The target is ferrous iron transport protein A from Thermoplasmata.

Target sequence: MVASIIDVQGGYGIQRKLHIMGIMPGKKVRLVSVQPMRGPVTIETNGRQISLGRRMAARIMVEVIE

Starting antibody Fv, with heavy (H:) and light (L:) chains each numbered sequentially: VH: EVQLVESGGGLVQPGGSLRLSCAASGFTISDYVMHWVRQAPGKGLEWVASIDPEAGEIYYADSVKGRFTISADTSKNTAYLQMNSLRAEDTAVYYCARLDWYDPDSYLRLYWGQGTLVTVSS VL: DIQMTQSPSSLSASVGDRVTITCRASQSIFNWLAWYQQKPGKAPKLLIYSASTLQSGVPSRFSGSRSGTDFTLTISSLQPEDFATYYCQQLNSLPYTFGQGTKVEIK

In silico complex, binder last:
Amino acid sequence: MVASIIDVQGGYGIQRKLHIMGIMPGKKVRLVSVQPMRGPVTIETNGRQISLGRRMAARIMVEVIE
Amino acid sequence: EVQLVESGGGLVQPGGSLRLSCAASGFTISDYVMHWVRQAPGKGLEWVASIDPEAGEIYYADSVKGRFTISADTSKNTAYLQMNSLRAEDTAVYYCARLDWYDPDSYLRLYWGQGTLVTVSS
Amino acid sequence: DIQMTQSPSSLSASVGDRVTITCRASQSIFNWLAWYQQKPGKAPKLLIYSASTLQSGVPSRFSGSRSGTDFTLTISSLQPEDFATYYCQQLNSLPYTFGQGTKVEIK
């Protein structure tokens, strides 16, 4: 699944951490995996994989690109 | 204050059964993934089982599949490990642990109980 | 399963020494690694989570770092209370495997 980021929810600290990782509105992301038991979510953006906790991943609002 | 208190350990013969309890206080157990981790005497740590009570997900280590059952009773705020067909190699201190995750840092870490000893011996 | 290869298995050191313990993951675990200290008869105590984040209440002489799949726990100046066994654990994917441990003994 490929999507475009439309919003990043959260306070300054969360947005800064995600921004440093290249996660910001207008960027494309692909969902690679979701680990069970509230485990990490792995996404791909700009040719590299990033692993996030479930709550941080949930703050990334996307629009699916068909 | 967050606390996890394990109980139910003891001496049991091979082939026997034992039920461990993990009484939680200071938080609601259904909001967290709960784990059992064991440590054989003089040995390292081994993950045993996990439960997400809200999602209904349960996972077991291959070494205990079919013999152990993890469960949670939200009305008692307690997790359980039912151990059947016990073997000598199941002798260990059994710890329960809560998977902590905290929103600003999105981290995974365990909060541990004090452990309860299970001895499987003739 | 992800194997965590921890080294050394044991070491002897004096108070004040700099101590380094390493763990290597058999595949990528990103930063999902924890370090624990365990004393006999006690539960493991969390020192470091997310590879490098110091747990609240843990002295600043403890630090963690990551280079790819290699992870390091450093004690900058060993204290008498630091003689214990140390474990790493990956929390990237089930099963949440541990390293075999490093026993730190007084010289």

All structures and binding effects here are computed predictions, not measurements.

## Trial 1: H:E54D

H:E54, in CDR-H2, forms a salt bridge with target R38. Carrying H:E54D, the binder is predicted to bind about as well as its parent, the starting design, which is retained. The shorter aspartate only grazes R38, while H:S50 gains contact with target M37. This salt bridge seems dispensable, perhaps because H:D52 also pairs with R38.

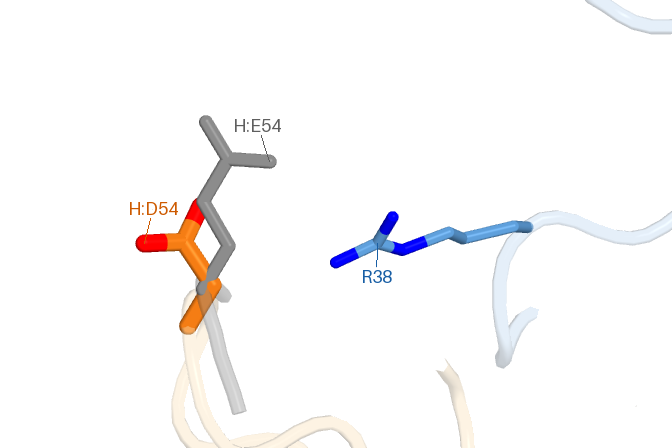
H:E54D beside target R38, with the old side chain in gray, the new one in orange and target residues in blue. Dashes in these pictures mark polar contacts in a single prediction; the text goes by what most predictions agree on, which may be fewer bonds.

## Trial 2: H:V33S + L:F30Y

H:V33, in CDR-H1, lies against target M37 and R38; L:F30, in CDR-L1, covers target strand residues T42, Q49 and S51. The pair is expected to lower affinity and is dropped. No reliable pose emerges. Serine offers less nonpolar surface than valine, a possible cost, but the two effects cannot be separated.

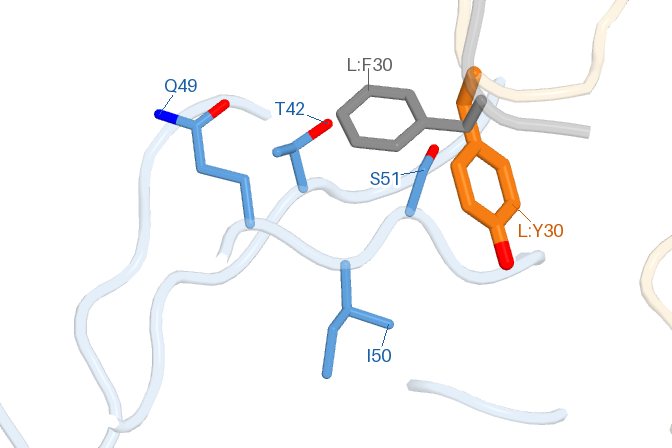
L:F30Y near target T42, Q49 and S51.

## Trial 3: H:D52G + L:F30W

H:D52 touches target M37 and forms a salt bridge with R38, while L:F30 rests on the strands. Against the parent, this variant is predicted to bind far more weakly and is rejected. Its placement is uncertain. Glycine removes a side chain and tryptophan demands more room; either could matter.

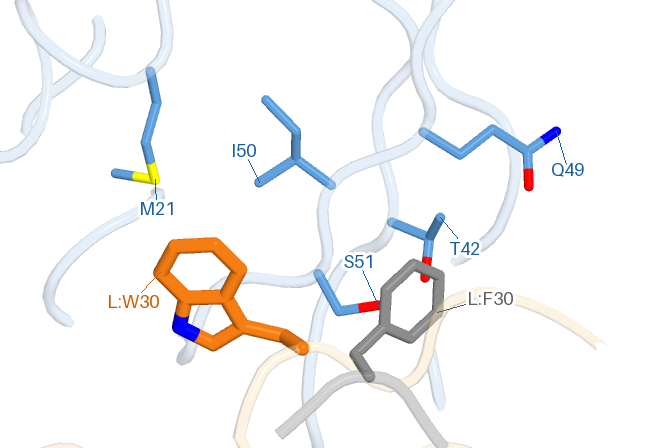
L:F30W near target M21, T42, Q49 and S51.

## Trial 4: H:D31Y + L:F30L

H:D31 hydrogen-bonds to target R38 through its backbone, and L:F30 presents a flat ring to the strands. The variant's affinity is estimated to be far below the parent's, so it is discarded. Without a dependable pose, added bulk near R38 and loss of the ring both remain possible causes.

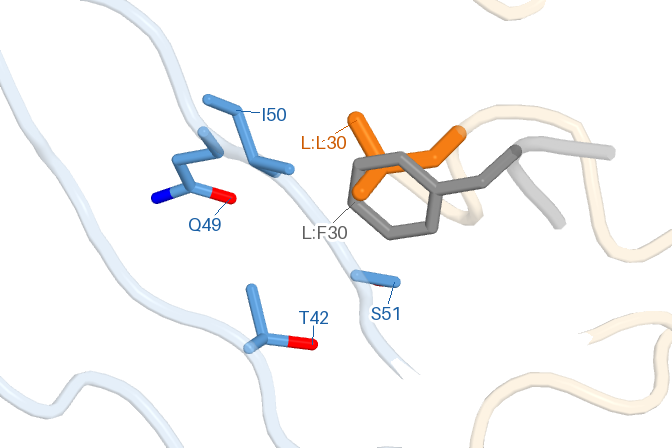
L:F30L near target T42, Q49 and S51.

## Trial 5: H:L99D

H:L99, in CDR-H3, only brushes target M37. Where H:L99D is made, predicted affinity is preserved, and the parent stays. The aspartate makes no lasting target contact. H:Y102 gains a backbone hydrogen bond to target R55 while H:Y59 loses P36 and M37, changes that may offset each other.

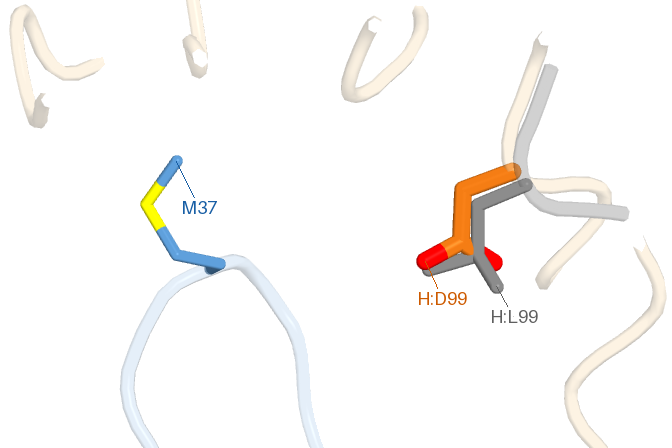
H:L99D near target M37.

## Trial 6: H:S106Y

H:S106, in CDR-H3, touches M56 in a target helix. When H:S106Y is introduced, modelled binding holds steady, and the parent is kept. Tyrosine reaches target G53 as well as M56. There appears to be room for a ring here, but little reward for it.

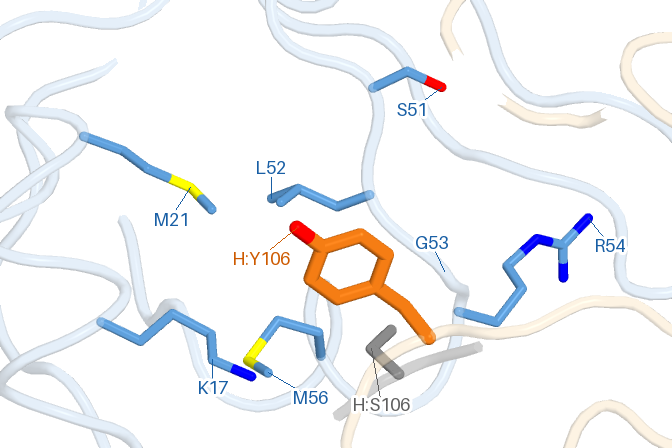
H:S106Y with target G53, M56 and their neighbors.

## Trial 7: H:E57N + H:D105F

H:E57 lies against target M37 and hydrogen-bonds to its backbone; H:D105 forms a salt bridge with target K17. With both substitutions, the predicted interaction is much weaker than the parent's, and neither is kept. The complex cannot be modelled with confidence. Removing two acids may suit this basic surface poorly, though neither is tested alone.

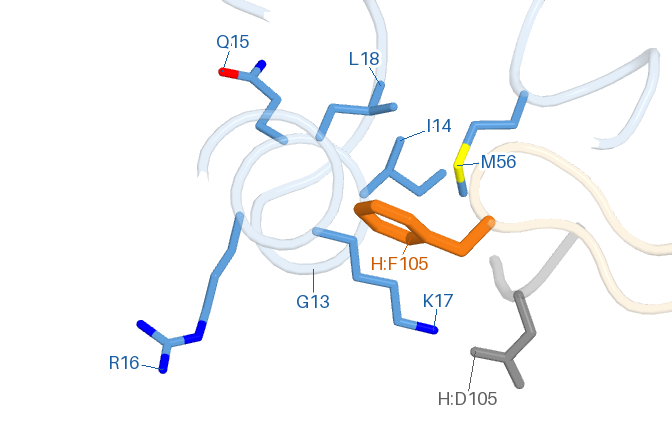
H:D105F near target K17 and M56, with the variant laid onto the parent's pose.

## Trial 8: L:F30Y + L:N92R

L:F30 covers the target strands, and L:N92, in CDR-L3, lightly touches target Q35, P40 and S51. The pair is expected to lower affinity and is set aside. No trustworthy pose results. A long cation may be unwelcome on an arginine-rich target, but its effect is not isolated.

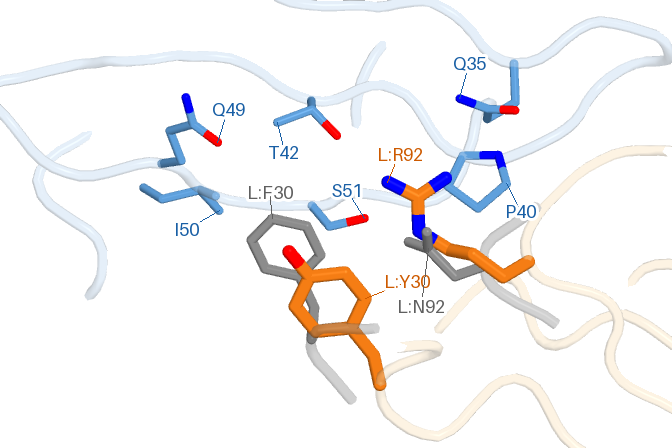
L:F30Y + L:N92R near target Q35, P40, T42, Q49 and S51.

## Trial 9: H:L108F

H:L108, in CDR-H3, sits against target P40. Compared with the parent, the H:L108F variant is predicted to bind more tightly and becomes the new parent. The phenylalanine has no steady contact with the target, while H:W101 gains target G39 and loses R55. The benefit may be indirect, through how the loop settles.

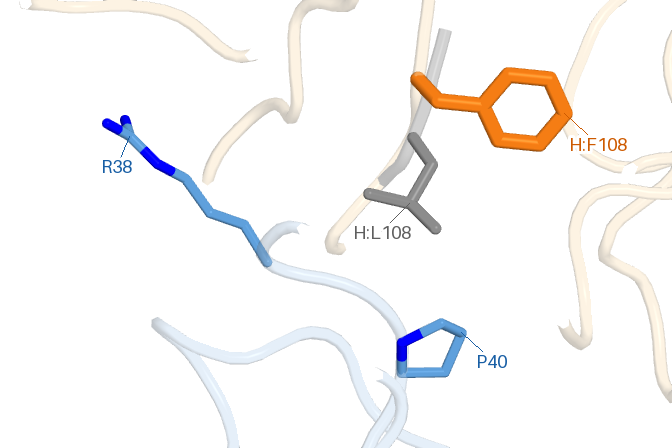
H:L108F near target R38 and P40.

## Trial 10: H:D31A + H:D52Y + L:F30Y + L:L94V

H:D31 and H:D52 hold target R38, L:F30 covers the strands, and L:L94, in CDR-L3, meets target M37. The variant's affinity is estimated to be close to that of the parent, which is retained.

H:Y52 still lies against M37 and R38, but R38 loses its salt bridges and its bond to position H:31. L:V94 only skims M37. L:Y30 keeps the strand contacts and adds a hydrogen bond to target Q49. Packing and this new bond may compensate for the lost charge pairs. Tyrosine at L:30 is thus tolerable in this setting, which casts suspicion on its partners in trials 2 and 8.

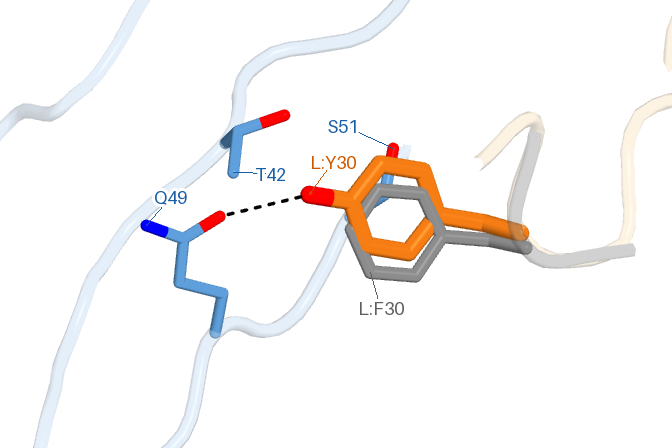
L:F30Y against target T42, Q49 and S51.

## Trial 11: H:F108V + L:L94V

H:F108 has no stable target contact, and L:L94 touches target M37. Where both become valine, predicted affinity climbs, and the variant takes over as parent. H:V108 also stays off the target and L:V94 still meets M37, so the contacts do not explain the gain. Position H:108 evidently does not need an aromatic ring.

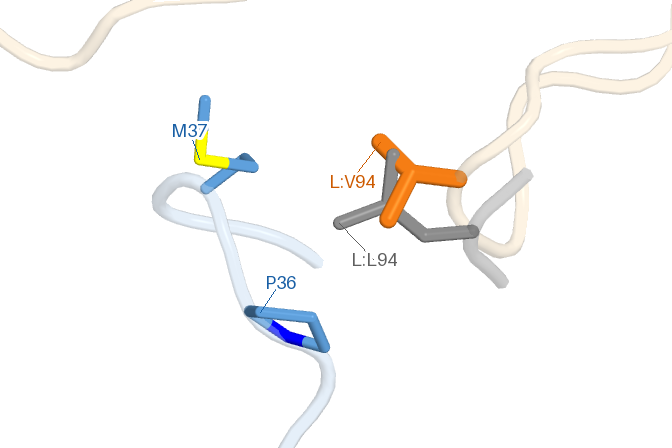
L:L94V near target P36 and M37.

## Trial 12: H:W101V + H:P104T + H:L110A + L:N31D

In CDR-H3, H:W101 covers target G39, P40 and G53, and H:P104 touches target I14. H:L110 and L:N31 make no persistent target contact. When these substitutions enter the parent, modelled binding improves, and all four are carried forward.

H:V101 leaves the target, H:T104 grazes R55, and H:A110 and L:D31 remain out of contact. H:Y102 now covers G39 and P40, and H:D103 reaches G53, although the salt bridges to target K17 and R59 are lost. Removing a bulky ring and a rigid proline may let the loop refit, but no single substitution can be credited.

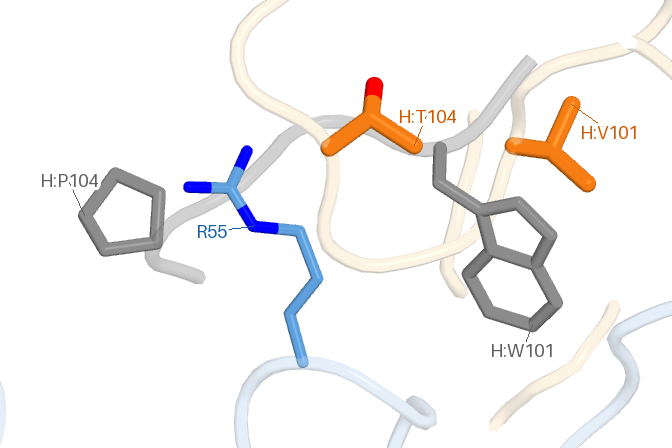
H:W101V + H:P104T near target R55, with the old binder laid onto the new pose.

## Trial 13: H:D31S + H:Y32S + H:S50Q + H:I51L

The H:D31 backbone bonds to target R38, which H:Y32 brushes; H:S50 and H:I51 lie at the fringe of target M37. Carrying these substitutions, the binder is predicted to interact far more weakly than the parent, which stays. Its pose is unresolved. Changing CDR-H1 and CDR-H2 together may distort the site that receives M37 and R38.

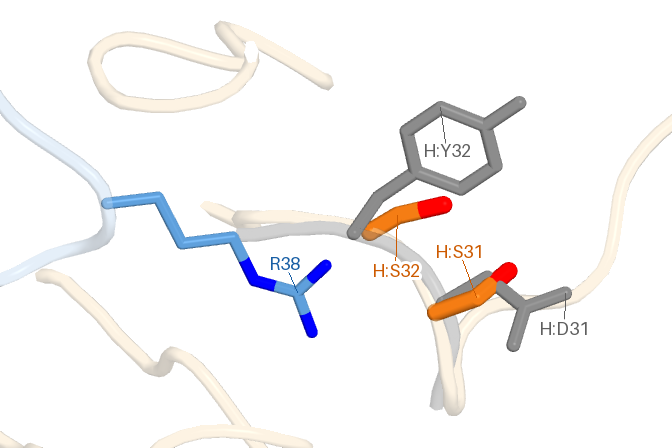
H:D31S + H:Y32S near target R38, with the variant laid onto the parent's pose.

## Trial 14: H:Y32F + H:I51N

H:Y32 and H:I51 make glancing contact with target R38 and M37, respectively. The pair is expected to leave affinity intact and is not adopted. Both contacts stay marginal. H:D105 gains a salt bridge to target R59, while H:S30 loses its bond to R38 and H:D103 loses its contact with G53 and bond to R54. The tyrosine hydroxyl and isoleucine side chain both seem dispensable.

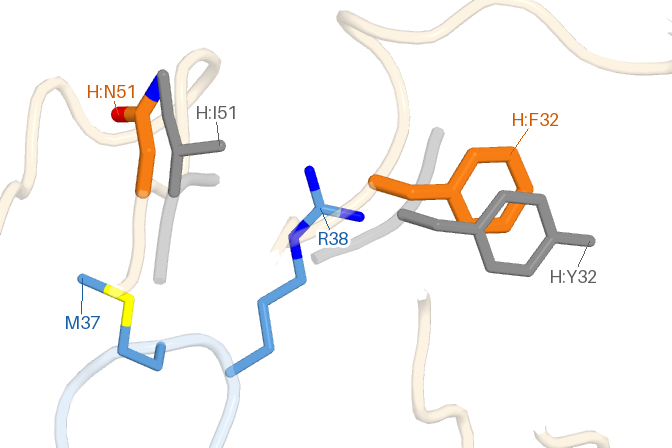
H:Y32F + H:I51N near target M37 and R38.

## Trial 15: H:V33Q

H:V33 nestles against target M37 and R38. Set against the parent, H:V33Q is predicted to bind much more weakly and is rejected. Glutamine keeps only M37; H:D52 loses its packing against R38, and H:D103 its bond to the target R54 backbone. Together with trial 2, this suggests a need for a compact, nonpolar side chain.

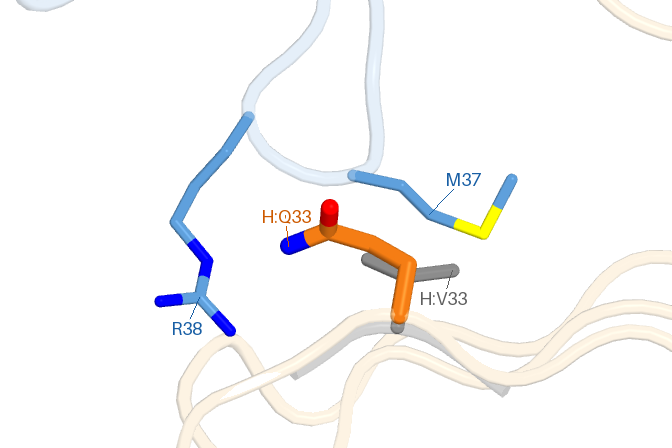
H:V33Q beside target M37 and R38.

## Trial 16: H:D31F + H:Y102R + H:D103N + L:Y96H

H:D31 bonds to target R38, H:Y102 covers G39 and P40, and L:Y96, in CDR-L3, contacts M37. H:D103 hydrogen-bonds to the backbone of target helix residues R54, R55 and M56. The variant's affinity is estimated to be far lower than the parent's, and it is dropped.

H:F31 keeps the backbone bond and H:R102 switches to the M37 backbone, but H:N103 and L:H96 disengage. A carboxylate suits the free amide groups at the start of a helix, so neutralizing H:D103 is one plausible cost among several.

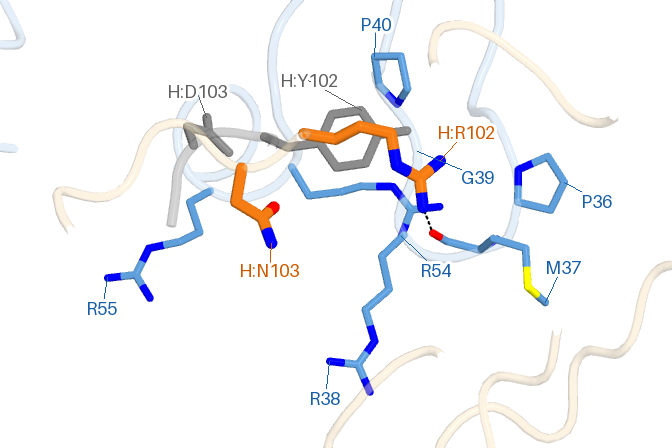
H:Y102R + H:D103N near target M37, G39, P40, R54 and R55.

## Trial 17: L:Y96I

L:Y96 rests against target M37. Where L:Y96I is made, predicted affinity falls sharply, and the parent stands. Isoleucine loses M37, and a new contact there from L:V94 does not make up for it. Histidine also lost this contact, so tyrosine's reach and broad aromatic face, a good partner for methionine, probably matter.

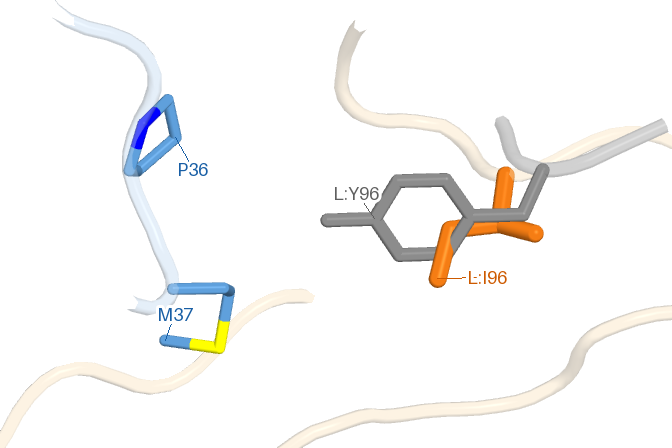
L:Y96I near target P36 and M37.

## What the target wants

The best design comes from trial 12 and carries H:W101V + H:P104T + H:L108V + H:L110A + L:N31D + L:L94V. It is predicted to bind far better than the start, with moderate confidence in the interface.

Final sequence: VH: EVQLVESGGGLVQPGGSLRLSCAASGFTISDYVMHWVRQAPGKGLEWVASIDPEAGEIYYADSVKGRFTISADTSKNTAYLQMNSLRAEDTAVYYCARLDVYDTDSYVRAYWGQGTLVTVSS VL: DIQMTQSPSSLSASVGDRVTITCRASQSIFDWLAWYQQKPGKAPKLLIYSASTLQSGVPSRFSGSRSGTDFTLTISSLQPEDFATYYCQQLNSVPYTFGQGTKVEIK

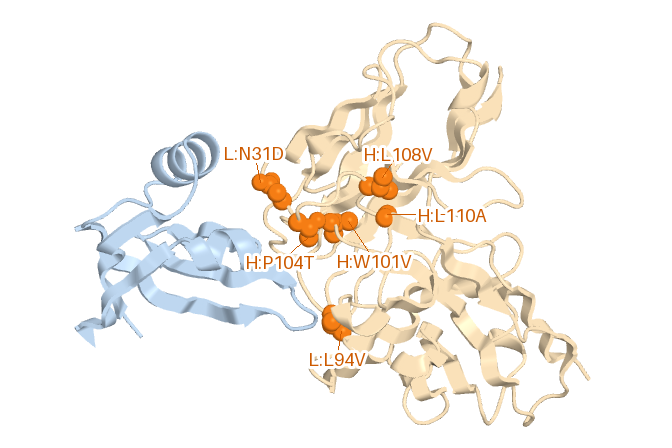
The final complex, with the target in pale blue, the binder in pale orange and side chains that differ from the start as orange spheres.

The predictions favor enclosing the target's M37–R38 loop. Compact, nonpolar H:V33 and aromatic L:Y96 have the clearest support, since substituting either alone greatly weakens predicted binding. H:E57 and H:Y59 add contacts with P36 and M37. R38 is held by the H:S30 and H:D31 backbones and by acidic H:D52 and H:E54, although those salt bridges appear replaceable.

On the target strands, the models favor aromatic faces: phenylalanine, or possibly tyrosine, at L:30, and L:W32, which spans P40 to G53 and hydrogen-bonds to S51. In CDR-H3, they favor H:Y102 over G39 and P40, acidic H:D103 at the start of the helix, and H:D105 paired with R55. The valines at H:101 and H:108 need not touch the target.

The predictions argue against polar residues at H:33 and smaller side chains at L:96. Less certainly, because these changes come in groups, they discourage glycine at H:52, removing acids near the helix and adding arginines at the interface.